Biochemist: A tryptophan sits in a loop of our target, an RNA pyrophosphohydrolase from Acidimicrobiales, and a 94-residue minibinder is modelled against it.

The target sequence: MIPACCQLGTLDNVAATFRAGVIIVVEHSDGSVLSCERGDIAGAWQLPQGGIDEGETPVAAAWRELEEETGLTSAEVQLSACSDDWTLYELPQGHGLGRHLGQAHRWFRFVVTHDSIQPTVDGNEFVNWSWMRPSDLVDVVAEFRRAGYEAMLLNDDGWHDV

The starting binder: MSSSDLEVLWAYIQRIDDDEYLLILKIRFDDGSKLIVKNINREQARKFVDYVGPNGELKGLKIRVEYDEEDDSLTIYIYDTEGNEILRFRVNLR

In silico complex, binder last:
């Protein structure tokens, strides 16, 4: 049990300003990454992502979100790396998450165990999938996502092997 | 000038888990603003407790952000109300 003097009071109990989540990179053997087309905006592609649940580790959230959004599990992929730090962005007006100003993500990279895997998108949030070159994905993502995608997809800095 | 101070627009601290907290700053540049994040542990976060408002915004601290044009880097200094340094860290922008 942590002594009362080690509890941080208000700091431990305030609502988060940035919604904490994970972003998932599934890497094909040819270096392309699994991208998903949004159901609400045709032609809007992005990586799978989702929030971290209370009491859930970031890595557990990554596995859960991977399966929920793409149908992939450890039968199809192996975790190979994760980000050292978080990437953040503010949400544009109209994209809000209630009280959150933006999102903060840890990144997880998975490699396919064989080239013939077949993702299954949820059909609602995402309606299509494609293998895309990282540079092509960076060029098409929403502007508010782009800096984080550039930093994590076009640069090997900031990753550590698992 | 090889270095200059930048304006901090706001600063937040939020808990991720028992030993991981995010310190988040929005810093004004001539051509806009940038978010800077620092991952800190519980011992470091303890030094911020007296300055955290109800929404996680930090108030009452002195935060100095020094931009080094030669290195394209920031050095962030955070002091308590008595002038003691509670955190210092560097961020590379390139």
């Amino acid at each position: 049990m942590i002594p009362a003097c080690c509890q941080l009071g208000t700091l431990d109990n305030v609502a988060a300003t940035f919604r904490a989540g994970v972003i998932i990179v599934v890497e094909h053997s040819d270096g392309s990454v699994l991208s998903c087309e949004r159901g609400d905006i045709a032609g809007a592609w992005q990586l799978p992502q989702g929030g971290i649940d209370e009491g859930e580790t970031p890595v557990a959230a990554a596995w859960r979100e991977l399966e929920e959004e793409t149908g992939l599990t450890s039968a199809e992929v192996q975790l190979s790396a994760c980000s050292d730090d978080w990437t953040l962005y503010e949400l544009p007006q109209g994209h809000g998450l209630g009280r959150h100003l933006g999102q903060a993500h840890r990144w997880f990279r998975f490699v396919v165990t064989h080239d013939s895997i077949q993702p299954t998108v949820d059909g609602n949030e995402f309606v299509n999938w494609s293998w895309m070159r990282p540079s092509d994905l960076v060029d098409v993502v929403a502007e508010f996502r782009r800096a984080g995608y550039e930093a994590m997809l076009l640069n090997d800095d900031g990753w550590h092997d698992v | 000038m090889s270095s200059s101070d930048l304006e901090v627009l706001w600063a937040y601290i939020q808990r991720i888990d028992d030993d991981e907290y995010l310190l988040i700053l929005k810093i004004r540049f001539d051509d806009g603003s940038k978010l800077i994040v620092k991952n800190i542990n519980r011992e470091q976060a303890r030094k911020f407790v007296d300055y955290v408002g109800p929404n996680g915004e930090l108030k009452g601290l002195k935060i100095r952000v020094e931009y080094d044009e030669e290195d394209d880097s920031l050095t962030i200094y955070i002091y308590d109300t008595e002038g003691n340094e509670i955190l210092r860290f560097r961020v590379n922008l390139r």

Structural biologist: That is the target's W86, and the site also takes in strands bearing F18, L88 and E90 and a stretch from L8 to D12. Every structure and outcome here is a prediction, with no measured affinity behind it.

Biochemist: What do Q14E, I24Q and K26I do to the starting binder?

Structural biologist: Predicted affinity falls sharply, and no reliable pose emerges. Originally, binder Q14 hydrogen-bonds to the target backbone at T17 and F18, I24 rests on target F18 and L88, and K26 pairs with target E90. Glutamate cannot donate hydrogen bonds as glutamine does, but any of these edits could be responsible.

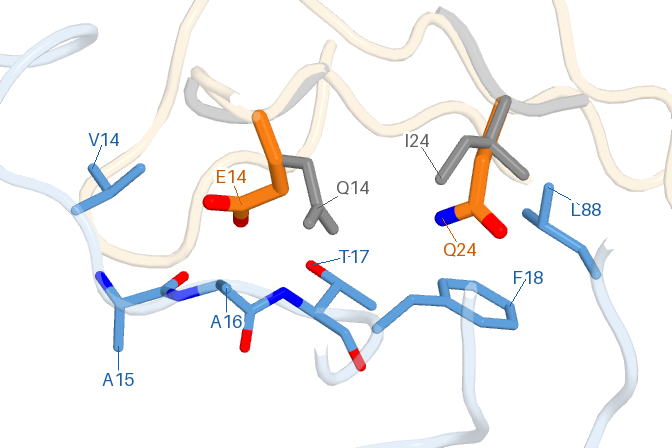
Q14E and I24Q are overlaid on the earlier pose near target T17, F18 and L88, with old side chains gray, new ones orange and target residues blue. Only one of the repeated predictions is pictured each time, with dashes for its possible hydrogen bonds; a bond that most other predictions lack is treated as absent in the text.

Biochemist: How about I13V, K26E and R46L?

Structural biologist: They score far below the start. The binder shifts, and these positions lose their respective contacts with target L11, E90 and L8. Placing an acid opposite E90 plausibly contributes.

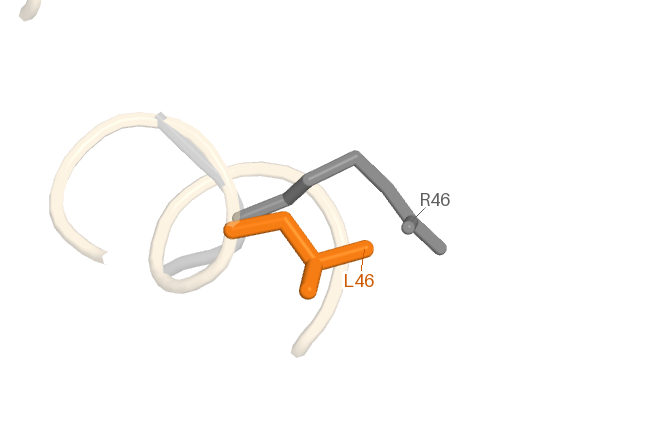
R46L is shown with the old binder overlaid on the new pose and no target residue near enough to draw.

Biochemist: And D17N, V37S, P54E and N55P?

Structural biologist: Predicted binding is improved, so this becomes the current lead. Binder P55 packs against target T17, replacing a backbone hydrogen bond, while S37 still touches target L88. Binder Q14 gains a hydrogen bond to T17, R15 gains a salt bridge to the target's E54, and N39 replaces E20 as hydrogen-bond partner to target W86. No single edit can take the credit.

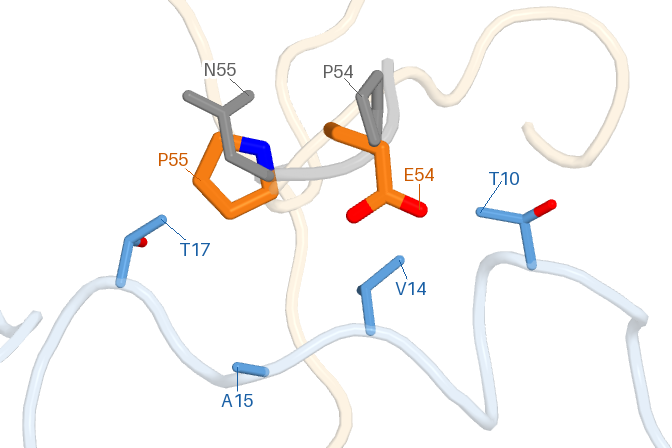
N55P and P54E appear beside target T10, V14, A15 and T17.

Biochemist: What happens with L22Q, V52I and R94Y on that lead?

Structural biologist: The modelled interaction gets much weaker, with no dependable placement. In the lead, binder L22 lies against target W86 and V52 against target L11, while R94 only grazes the target. A polar amide may suit the tryptophan's ring poorly.

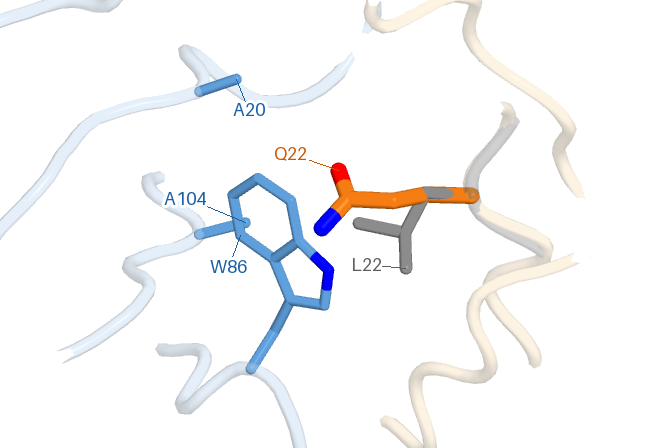
L22Q is overlaid on the earlier pose near target A20, W86 and A104.

Biochemist: What about Q14R, R15I and R42M?

Structural biologist: This design scores below the current lead. Binder positions 15 and 42 both lose their salt bridges to target D12, and the pose moves. R14 keeps only a hydrogen bond to the target's F18 backbone. The acidic D12 probably benefits from positive neighbours.

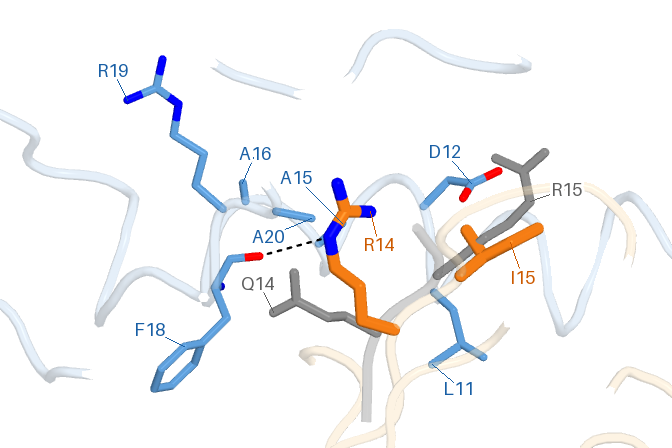
Q14R and R15I are shown with target residues including D12, A16 and F18.

Biochemist: Where do R15K, E20M and N39Q take us?

Structural biologist: Predicted affinity rises, and they join the earlier edits in the current lead. Binder K15 keeps the salt bridge to target D12 but not to target E54, and Q39 preserves the hydrogen bond to target W86. M20 trades a salt bridge with target R106 for packing on target P58. Methionine may suit that nonpolar ring, though its effect is not isolated.

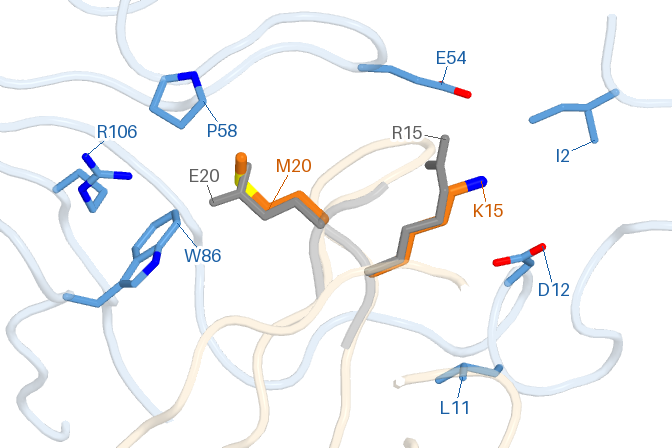
R15K and E20M are shown among target D12, E54, P58, W86 and R106.

Biochemist: Suppose we add K15R, I24F and V49L.

Structural biologist: Predicted binding is greatly reduced. Binder R15 pairs with target E54 instead of D12, and L49 leaves target L8. F24 reaches target A104 as well as F18 and L88, but binder Y12 and I16 lose their packing on target L101 and W86. The larger ring may disturb the surrounding fit.

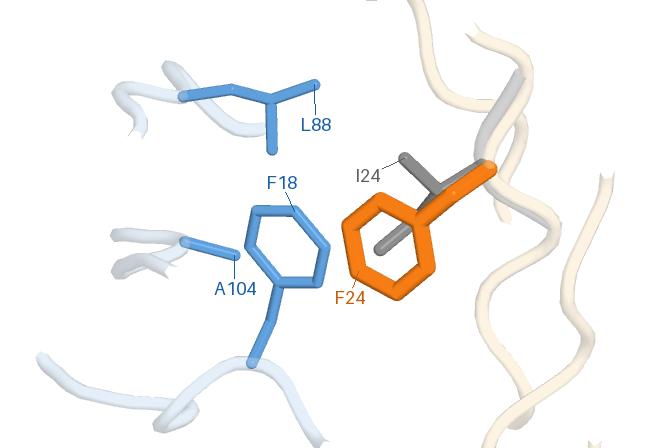
I24F appears near target F18, L88 and A104, with the old binder overlaid on the new pose.

Biochemist: And I13T, I24R, R46W and V49I?

Structural biologist: That combination is predicted to impair binding severely, leaving the pose uncertain. In the lead, binder I13 touches target L11, while R46 and V49 touch target L8. Arginine at 24 would bring a charge against target F18 and L88, a likely mismatch.

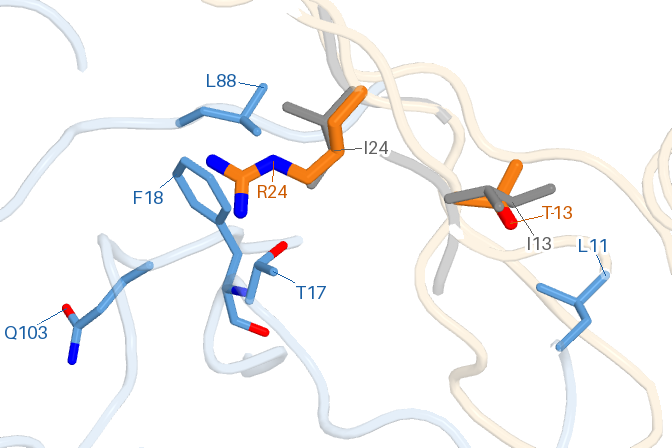
I24R and I13T are overlaid on the earlier pose near target L11, F18 and L88.

Biochemist: How do M20V, I24A and R42A fare?

Structural biologist: They score far below the current lead. All shorten side chains: binder V20 loses target P58, and A24 keeps target F18 but not L88. A42 gives up the salt bridge to target D12 and the hydrogen bond to the target's C6 backbone. New hydrogen bonds around target W86 apparently cannot compensate.

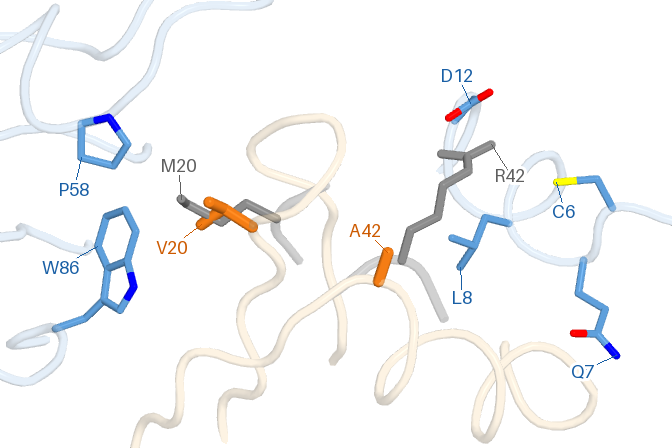
R42A and M20V are shown with target C6, L8, D12, P58 and W86.

Biochemist: What comes of Y12F, I13V, Q39A and R42N?

Structural biologist: Predicted affinity falls a long way. Binder F12 still packs against target T17 and L101, but V13 and A39 merely brush target L11 and W86. N42 touches target L8 without bonding to C6 or D12, presumably lacking arginine's reach and charge.

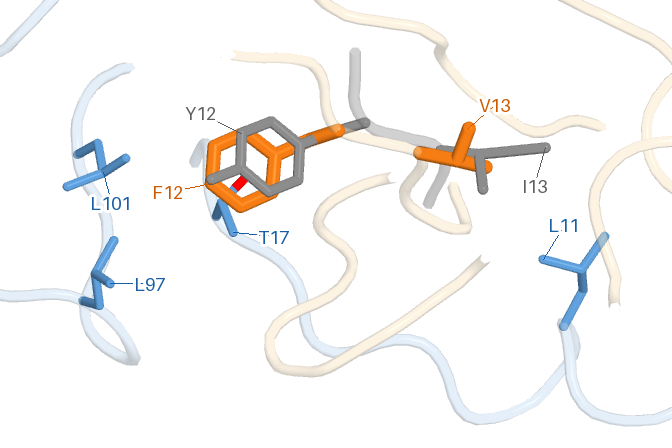
Y12F and I13V sit beside target T17, L101 and L11.

Biochemist: What about W10Y, K26E and R46M?

Structural biologist: The modelled interaction gets weaker. Binder Y10 loses the tryptophan's contact with target F18, and E26 sits close to target E90, where like charges should repel. Binder positions 21, 42 and 46 also let go of target L8, so the losses are widespread.

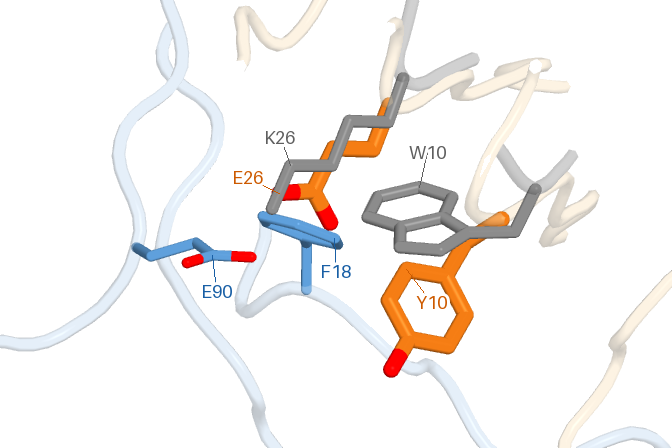
W10Y and K26E are shown with target F18 and E90.

Biochemist: And I13L, N17L, Q39L and P55A?

Structural biologist: Predicted binding is reduced. Binder L13 keeps target L11, L17 gains packing along target G55 to T57, and A55 makes a backbone hydrogen bond to target T17. L39 rests on target W86 without a hydrogen bond, and binder Q14 loses one to T17. With gains and losses mixed, the contacts give no clear explanation.

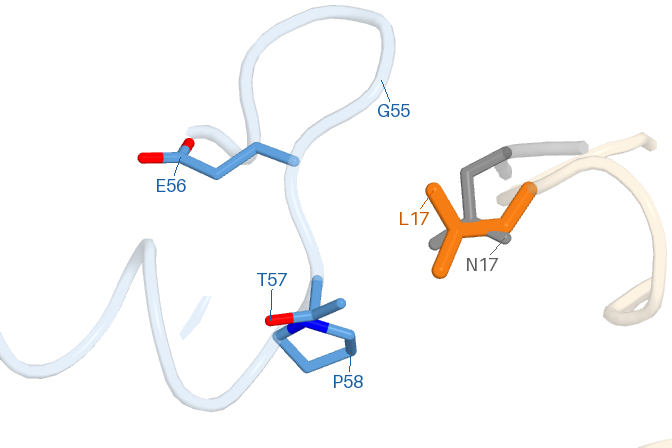
N17L lies beside target G55, E56, T57 and P58.

Biochemist: What do Y21K, L22M, R42K and G56N give?

Structural biologist: A design that scores far below the current lead. Binder K21 forms a salt bridge to target D12, M22 stays on target W86, and N56 adds contacts around target A15. However, K42 has no stable partner, K15 loses its bridge to D12, and K21 and R46 leave target L8. Charge alone seems insufficient at 42, where arginine's branched tip can serve several partners.

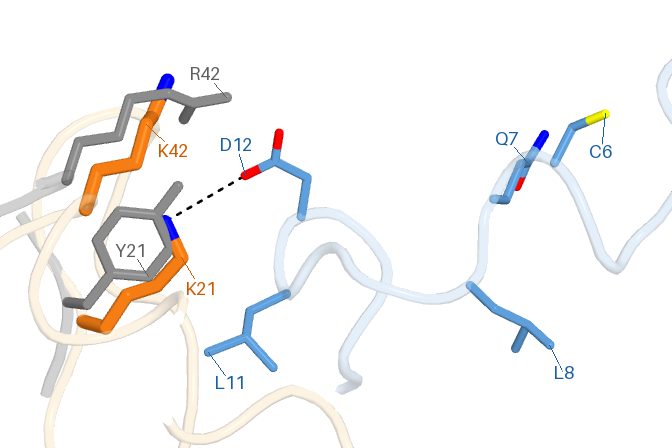
Y21K and R42K are shown near target C6, L8, L11 and D12.

Biochemist: How about N17D, M20L, L22D and K26R?

Structural biologist: The modelled interaction weakens greatly, and no trustworthy pose remains. Binder D22 would put a charge where leucine meets target W86, and D17 an acid near target E56. Either could outweigh the milder edits facing target P58 and E90.

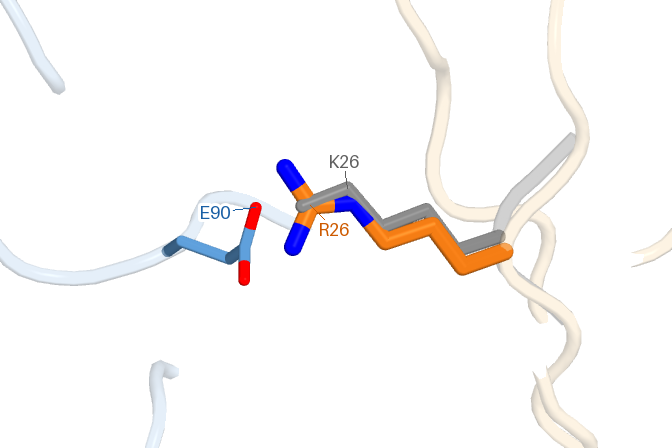
K26R is overlaid on the earlier pose beside target E90.

Biochemist: And Q14G, K15T and S37T?

Structural biologist: These are predicted to impair binding heavily, again without a credible pose. Glycine removes the binder side chain that meets target A16, T17 and F18, and T15 cannot form a salt bridge with target D12. Those losses seem likelier causes than the added methyl near target L88.

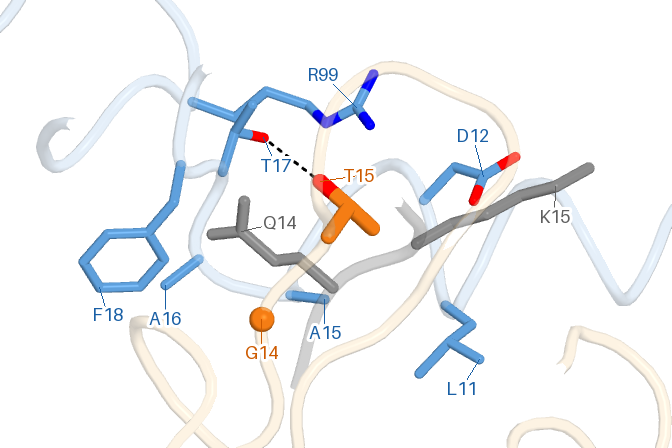
Q14G and K15T are overlaid on the earlier pose near target D12, A16, T17 and F18.

Biochemist: Which design is best overall?

Structural biologist: The one carrying R15K, D17N, E20M, V37S, N39Q, P54E and N55P. It scores far above the start, with a confidently predicted interface.

Its sequence: MSSSDLEVLWAYIQKINDDMYLLILKIRFDDGSKLISKQINREQARKFVDYVGEPGELKGLKIRVEYDEEDDSLTIYIYDTEGNEILRFRVNLR

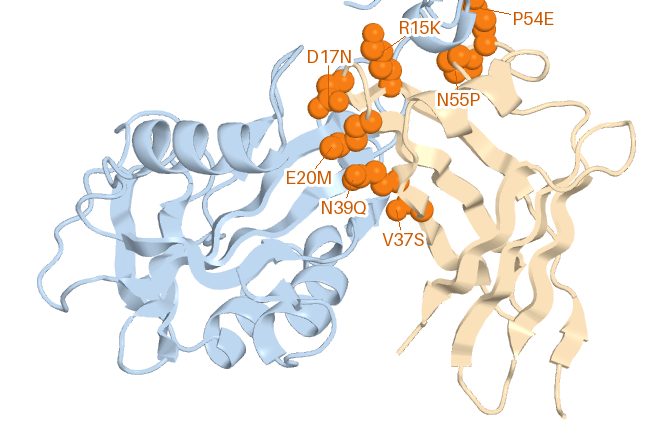
The final complex shows the target in pale blue, the binder in pale orange and side chains that differ from the start as orange spheres.

Biochemist: So what does this target want from a binder?

Structural biologist: Since the edits come in groups, each preference is an inference. The predictions favor nonpolar packing: binder W10, I24 and L35 over the target's F18 and L88 patch, I16 and L22 on target W86, M20 on target P58, and I13, V49 and V52 along target L8 and L11.

Around those, they favor precise polar partners: binder Q14 for target T17 and F18, an amide at 39 for target W86, K26 for target E90, and K15, Y21 and R42 for target D12. They disfavor an acid at binder position 26, polar residues at 22 or 24, resizing I24, and replacing Q14 or R42, even when lysine preserves the arginine's charge.